# A nanobody against a nuclear transport factor 2 family protein

The target was a nuclear transport factor 2 family protein from Comamonadaceae.

Target sequence: MNLEEQLRAERECTRLCNDFAWSVDQCDYDAFVRLFADDGVFERGGQASEGSAAIRSFLDGRPQGRVTRHLCANIRIDMTSAETAVGTCSALMFQAPAESSATPSQPLPVSTPVVVDYVDDYVLTHVGWKFKKRRTMLVFQP

Starting nanobody, numbered sequentially along the chain: QVQLVESGGGLVQVGGSLRLSCVVSGSISSSKGYGWYRQAPGKRREMVADIRGSGSTDYAGSVKGRFTISRDNAKKTSYLQMNNVKPEDTGVYYCRLNGGYNYWGQGTQVTVSS

Co-folded model of the target and the binder:
Amino acid sequence: MNLEEQLRAERECTRLCNDFAWSVDQCDYDAFVRLFADDGVFERGGQASEGSAAIRSFLDGRPQGRVTRHLCANIRIDMTSAETAVGTCSALMFQAPAESSATPSQPLPVSTPVVVDYVDDYVLTHVGWKFKKRRTMLVFQP
Amino acid sequence: QVQLVESGGGLVQVGGSLRLSCVVSGSISSSKGYGWYRQAPGKRREMVADIRGSGSTDYAGSVKGRFTISRDNAKKTSYLQMNNVKPEDTGVYYCRLNGGYNYWGQGTQVTVSS
Repeated sequence: MNLEEQLRAERECTRLCNDFAWSVDQCDYDAFVRLFADDGVFERGGQASEGSAAIRSFLDGRPQGRVTRHLCANIRIDMTSAETAVGTCSALMFQAPAESSATPSQPLPVSTPVVVDYVDDYVLTHVGWKFKKRRTMLVFQP
Repeated sequence: QVQLVESGGGLVQVGGSLRLSCVVSGSISSSKGYGWYRQAPGKRREMVADIRGSGSTDYAGSVKGRFTISRDNAKKTSYLQMNNVKPEDTGVYYCRLNGGYNYWGQGTQVTVSS
């Protein structure tokens, strides 16, 4: 793999990390699901959502009115072949629960964040780079 | 820019029916949910009903069996059907779209009279 191909793949995988955070925080679940390969896996808390339908079902279960912001940092991407990569991404997750957002107050009060690490497998598909698997590791919580 | 406009409020007699509508302008994902809230004078704004992108619903105990929330994704609209209304249903009804910032409408007044 030449340097240009490597840099493009790293940029695209990095974008997947940021788009994951943005789409879940904006409740754009169609966009979120498209970040995964058709047989992709999203895993958290020892539970795995395998494939697009299962991932969508997980998202549809999120509490109504809950507000989240996942701030991504420390993104590392390592190419394992021309068509595969692995990586890690840390995120700070701030949230306001649904009941605290029942009044039209903006901005919301700041919370103590949750800190997670994502451990990721990526694959190049016919429509671009996708998550093959994203596993969530809880590191800090309030 | 996402904006919400409620309509259908007004004066309704005890035991009557009223249908509220909330129309969303702008580009939205069908995965976003709608909520209906109400605020009586001197009271906090409270949840009345919500409907998820999946179509599943939840209701406040005080309106179960009398109110029905629904959505039409093609029209980007949520409806609140209010049946057998009671004096305690009087208030300003607000639509909320859940999606990152929880967008609110300006509200529509419902007044229940005997």

All structures and binding outcomes here came from computation, not measurement.

## CDR3 and its neighbors

The first candidate changed R to K at position 52, R to P at 96 and G to Y at 100. The binder's R52 had rested against target Q64, R96 had hydrogen-bonded to target S101, and the G100 backbone had bonded to target D25 and R69. Predicted affinity fell sharply. No reliable binding arrangement emerged, though proline could not have supplied arginine's hydrogen bonds and may have strained the base of CDR3.

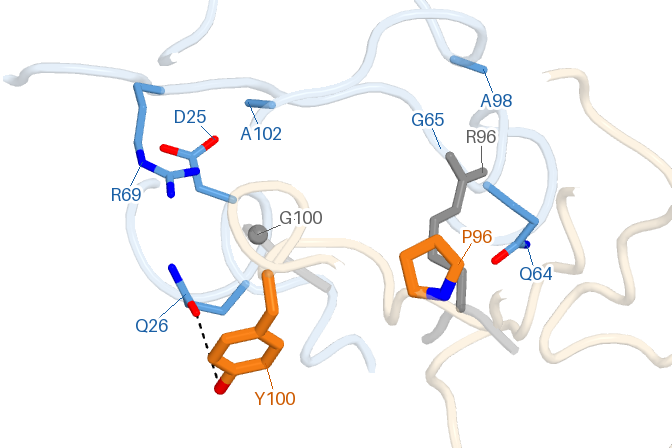
G to Y at 100 and R to P at 96 near target D25, Q26, Q64, G65 and R69, with old side chains gray, new ones orange and target residues blue. These views use one predicted model apiece and draw its polar contacts as dashes; the description keeps to bonds found in a majority of the models.

Next came N to F at position 98, Y to K at 101 and N to G at 102. Both asparagines had hydrogen-bonded to the backbone of target G65, with further bonds to target Q64 and S101 respectively, while the tyrosine grazed target Q26 and R69. Predicted binding was much weaker. The complex could not be modelled with confidence, perhaps because both amides holding the G65 backbone were gone.

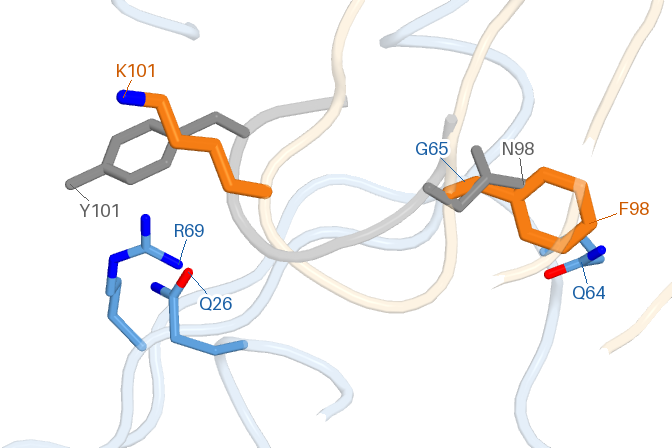
N to F at 98 and Y to K at 101, overlaid on the baseline pose by target Q26, Q64, G65 and R69.

Another candidate combined K to G at position 32, N to Q at 98 and Y to R at 101. The lysine had bonded to the backbone of target Q26, the asparagine to target Q64 and G65, and the tyrosine had made only glancing contact. The set was predicted to stabilize the complex greatly and became the baseline. The binder's Q98 lay against target C27 and G65 and bonded to the G65 and R66 backbones, while its G32 and R101 hardly met the target. A longer amide plausibly reached this loop better, although no mutation was tested alone.

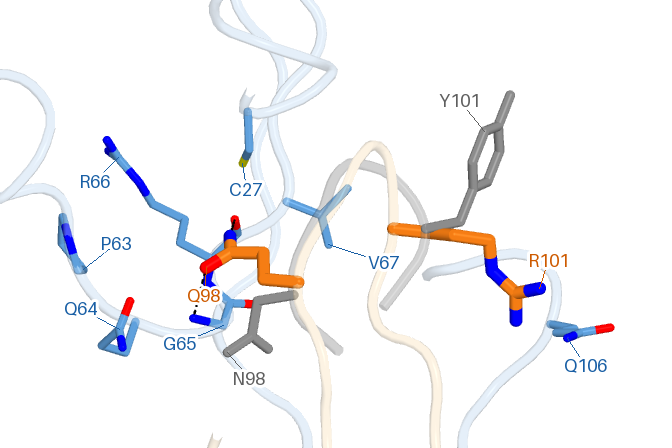
N to Q at 98 and Y to R at 101, with target C27, P63 to V67 and Q106.

S to V at position 54 was tried with G to R at both 99 and 100. The serine had hydrogen-bonded to target D60, the binder's G99 had skimmed target D25 to C27, and its G100 backbone had bonded to target R69. Predicted affinity fell. Valine touched target R56 and D60 without the hydrogen bond. Both arginines found contacts, but the one at 100 put its positive charge beside target R69, a likely penalty.

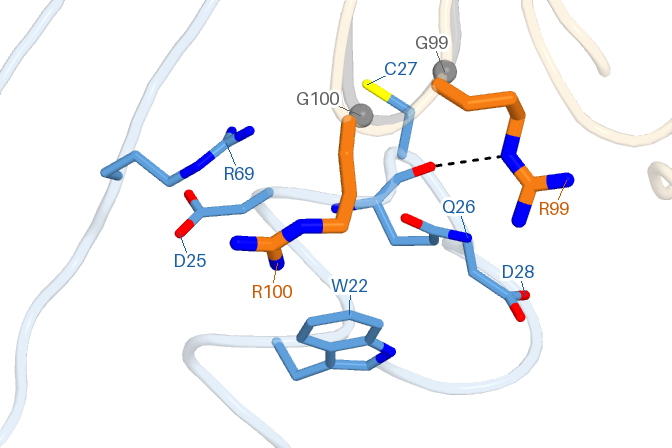
G to R at 99 and 100, with target W22, D25 to D28 and R69.

## Position 31 and the target's C27 to Y29 stretch

The following candidate carried S to N at position 31, D to T at 50 and N to I at 102. The serine had nestled against target D28 and Y29, bonding to the latter's backbone. The aspartate had touched target Q64, and the asparagine had bonded to target G65. These mutations were predicted to destabilize the complex severely. No dependable pose remained, and isoleucine's lack of a hydrogen-bonding side chain was one possible cause.

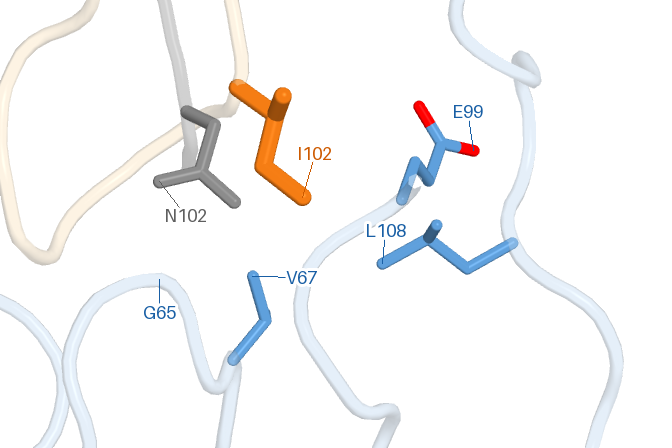
N to I at 102, overlaid on the baseline pose by target G65, V67, E99 and L108.

S to Y at position 31 came with S to D at 54 and R to S at 96. The serines had bonded to target Y29 and D60 respectively, while the arginine now only brushed target Q64 and G65. Predicted binding weakened greatly. The placement was uncertain, but tyrosine may have crowded its site, and aspartate would have faced the like charge of target D60.

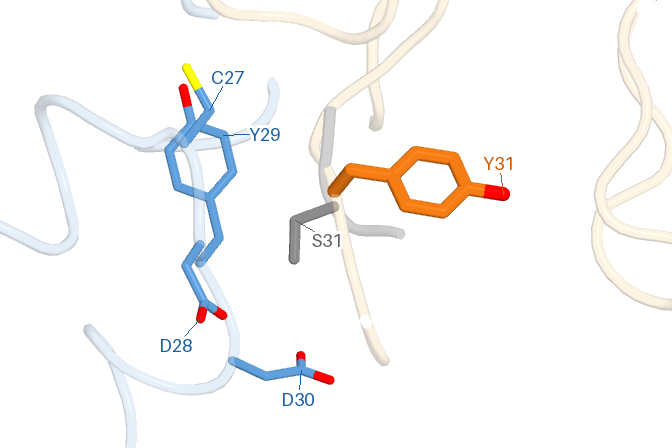
S to Y at 31, with target C27 to D30.

Subtler mutations followed: S to T at position 31, I to V at 51 and N to T at 102. The old residues had, in order, met target D28 and Y29, grazed Q64 and bonded to G65. Predicted affinity dropped steeply. The binder's T102 kept the G65 bond without the close packing, and V51 still grazed Q64. Its T31 bonded to the target C27 backbone and left D28 and Y29, suggesting that even an added methyl group disturbed the fit.

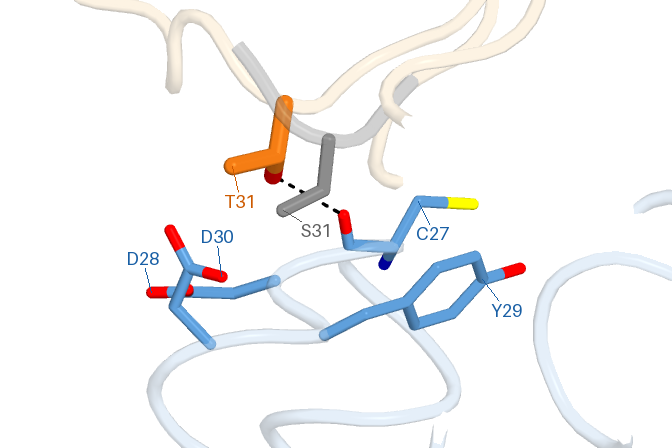
S to T at 31, with target C27 to D30.

## Around target Q64

One candidate paired G to S at position 33 with D to M at 50. The glycine had scarcely reached target Q64, and the aspartate had leaned on it. Predicted binding was essentially unchanged, so the baseline stayed. The new serine hydrogen-bonded to Q64 and methionine preserved the packing, but the binder's S31 lost target Y29 while gaining a bond to D28. Gains and losses may have cancelled.

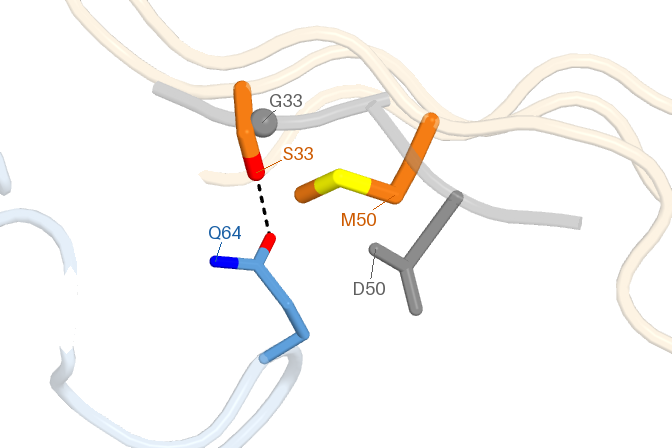
D to M at 50 and G to S at 33, with target Q64.

G to L at position 33 and G to R at 99 replaced glycines that had lightly touched target Q64 and target D25 to C27, respectively. The pair was predicted to destabilize the complex. Leucine settled against target C27 and Y29, and arginine formed a salt bridge with target D28. However, the binder's S29 and S31 lost contacts along that stretch, so the larger side chains probably displaced existing interactions.

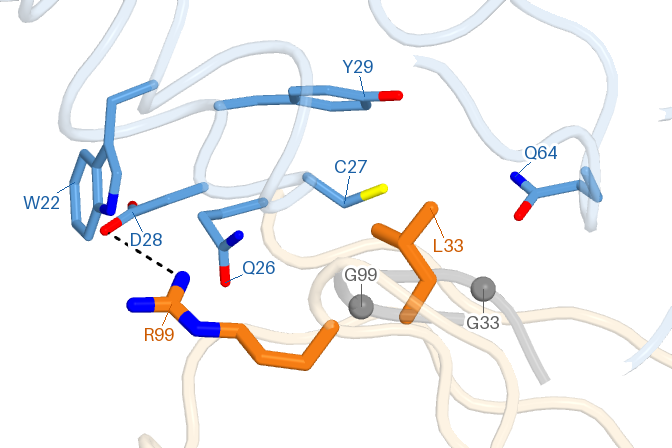
G to R at 99 and G to L at 33, with target W22, Q26 to Y29 and Q64.

G to S at position 33 returned, alongside T to A at 57 and D to N at 58. Beyond the glycine's slight contact with target Q64, none of these residues had a lasting partner. Predicted affinity rose, and all three were carried forward. The binder's S33 lay against Q64 and bonded to the target G65 backbone, N58 grazed Q64, and A57 stayed clear. Its S31 also gained a backbone bond to target C27, and D50 a bond to Q64. A richer hydrogen-bond network may explain the gain, though serine at 33 had not sufficed in its earlier pairing.

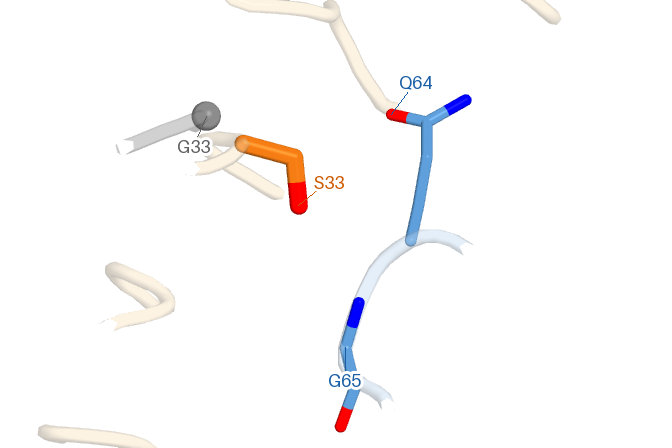
G to S at 33, with target Q64 and G65.

The next mutations were D to N at position 50, R to H at 52 and G to Y at 100. The aspartate had bonded to target Q64, the arginine to the backbones of target D60 and R62, and the glycine's backbone to target R69. Predicted binding was weaker. Asparagine kept its bond and tyrosine added contacts with target W22, D25, Q26 and R69. Histidine missed R62, however, and the binder's G53 and S54 lost their bonds to D60, which probably outweighed the additions.

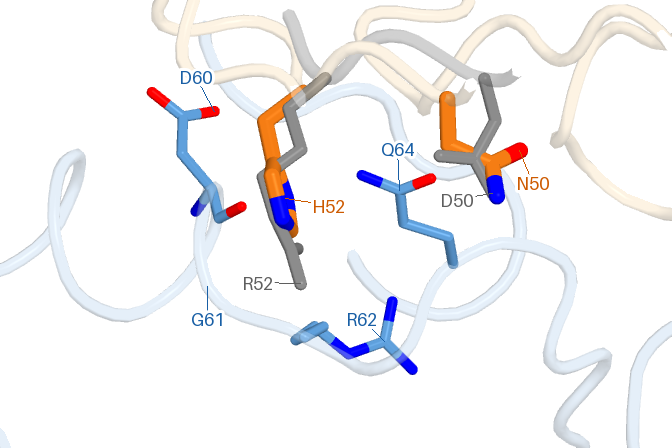
R to H at 52 and D to N at 50, with target D60, G61, R62 and Q64.

## CDR1 and the acidic patch at target D28

A further candidate made S to W at position 31, G to R at 53 and N to H at 58. The serine had held target C27 and Y29, the glycine's backbone had bonded to target D60, and the asparagine had brushed target Q64. Predicted affinity declined. Tryptophan hardly engaged target Q26 and C27, and histidine found no stable partner. Arginine traded the D60 bond for a salt bridge to target D30, apparently too little compensation.

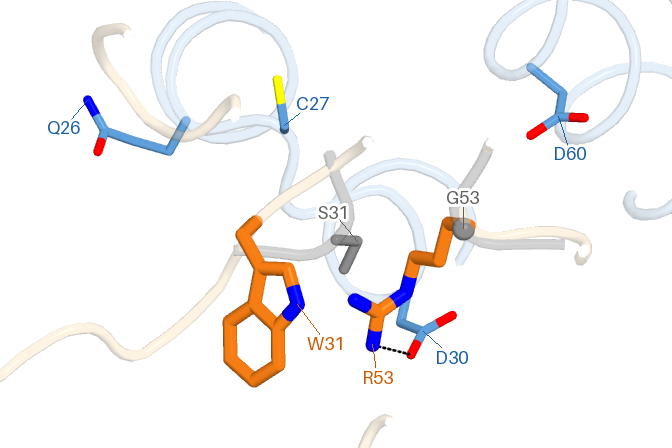
S to W at 31 and G to R at 53, with the old binder overlaid on the new pose by target Q26, C27, D30 and D60.

S to H at position 29 was combined with D to M at 50. The serine had hydrogen-bonded to target D28, and the aspartate to target Q64. Predicted binding grew stronger, making this the baseline. Histidine only skimmed target Q26 to D28, while methionine lay against Q64 and the binder's N58 gained a bond to it. Removing a partly buried charge may have helped, but methionine had brought no net gain in its earlier pairing, and the contacts left the cause unclear.

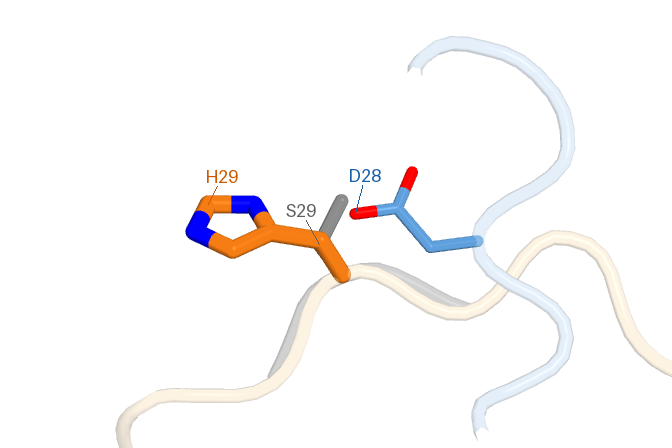
S to H at 29, with target D28.

Three CDR1 mutations followed: S to N at position 30, S to A at 31 and S to D at 33. These serines had respectively grazed target Q26 and C27, held C27 and Y29, and bonded to Q64. Predicted affinity fell a long way. Asparagine gained contacts with target Q26 and D28, but alanine lost steady contact and aspartate left Q64. The binder's G53 and S54 also lost backbone bonds to target D60, suggesting that the disturbance spread to CDR2.

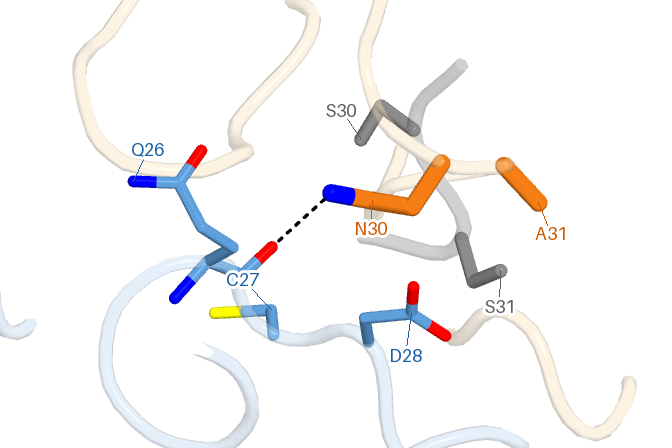
S to N at 30 and S to A at 31, with the old binder overlaid on the new pose by target Q26 to D28.

## Target D60 to R69

N to Y at both positions 58 and 102 replaced amides that had hydrogen-bonded to target Q64 and the target G65 backbone, respectively. The pair was predicted to destabilize the complex greatly. No trustworthy pose was found, possibly because bulky rings could not reproduce those short polar links.

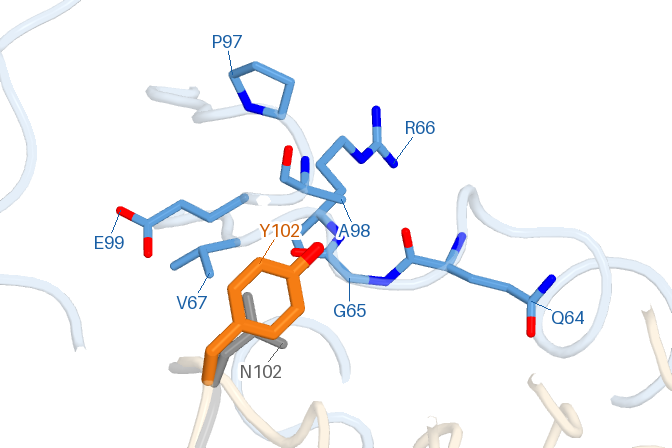
N to Y at 102, overlaid on the baseline pose by target Q64 to V67 and P97 to E99.

Another set comprised S to Q at position 30, R to L at 52 and G to K at 100. The serine had made little contact, the arginine had spanned target D60, G61, R62 and Q64, and the glycine had bonded to target R69. Predicted binding was far weaker. The arrangement was unresolved, but leucine could not have replaced arginine's hydrogen bonds, and lysine may have been repelled by R69.

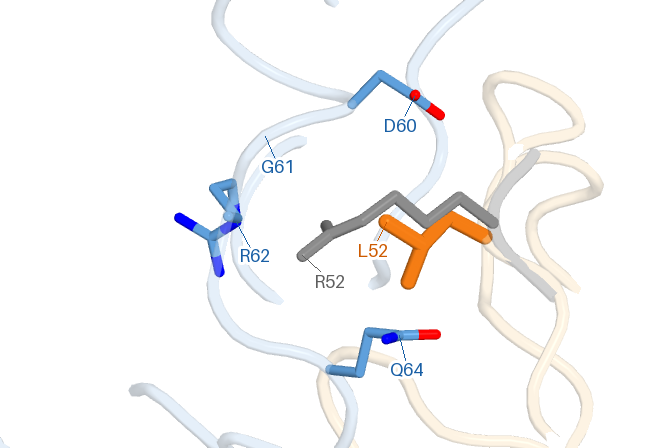
R to L at 52, overlaid on the baseline pose by target D60, G61, R62 and Q64.

In CDR3, R to K at position 96 joined G to L at 99 and G to Y at 100. The first two residues had brushed target G65 and D25 to C27 respectively, and the third had bonded to target R69. Predicted affinity plunged. Without a reliable structure the cause stayed open, though losing both glycines may have prevented the loop from turning as before.

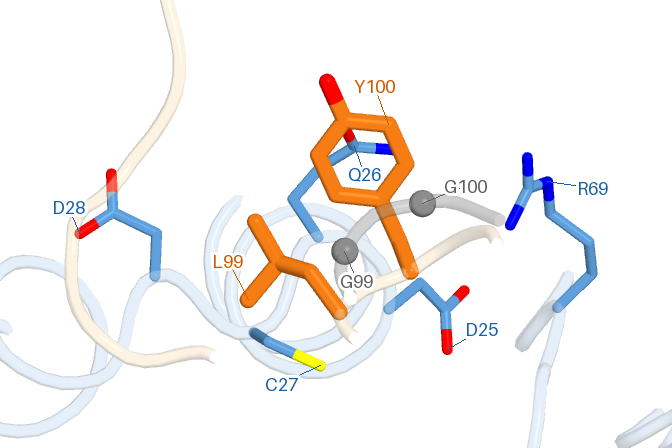
G to Y at 100 and G to L at 99, overlaid on the baseline pose by target D25 to D28 and R69.

S to T at position 31 was also tried with I to Q at 51 and S to A at 54. The serines had bonded to target C27 and D60 respectively, and the isoleucine had grazed target Q64. Predicted binding was much weaker. The nanobody shifted, leaving threonine against target D28, glutamine without a partner and alanine just reaching target D30. New CDR3 contacts, including a salt bridge from the binder's R101 to target E99, apparently could not offset the lost CDR1 and CDR2 bonds.

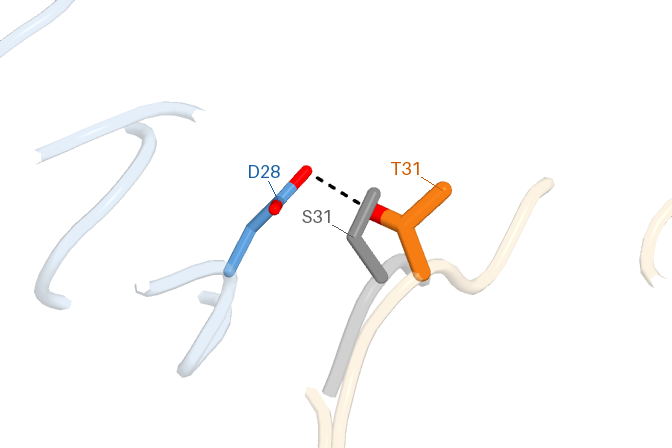
S to T at 31, with the old binder overlaid on the new pose by target D28.

## What the target wants from a binder

The best design was the baseline established by S to H at position 29 and D to M at 50. It also carried G32, S33, A57, N58, Q98 and R101, and its predicted binding was far stronger than the starting nanobody's.

Final sequence: QVQLVESGGGLVQVGGSLRLSCVVSGSIHSSGSYGWYRQAPGKRREMVAMIRGSGSANYAGSVKGRFTISRDNAKKTSYLQMNNVKPEDTGVYYCRLQGGRNYWGQGTQVTVSS

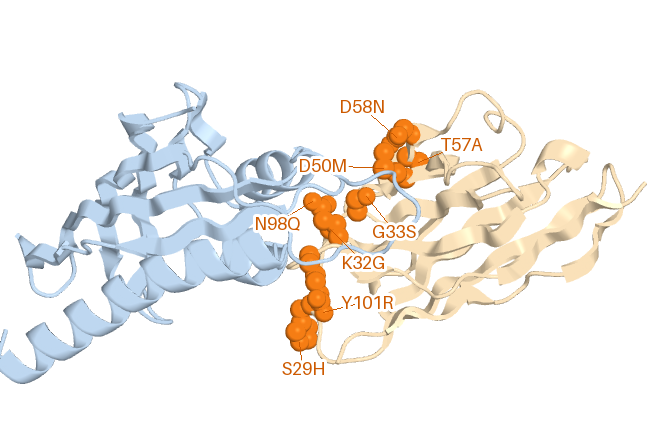
The final complex, with the target pale blue, the binder pale orange and side chains that differ from the start as orange spheres.

The predictions favored hydrogen bonds to the target's exposed backbone from D60 to R66, supplied by the binder's long R52 and the amides of Q98 and N102. Target Q64 was the hub, suited by a small serine at binder position 33, an amide at 58 and packing from methionine at 50. The binder's G53 and S54 held target D60, its small S31 fitted against target C27 and Y29, and its G100 backbone met target R69. Framework R45 and W104 added contacts with the target's S101 to P104 loop.

Because mutations came in groups, these preferences remained inferences. The predictions disfavored replacing the binder's S31, R52, S54 or N102, adding bulk at glycines 99 and 100, and placing like charges beside target D60 or R69. New salt bridges and larger side chains did not raise predicted affinity when they came at the expense of the existing hydrogen-bond network.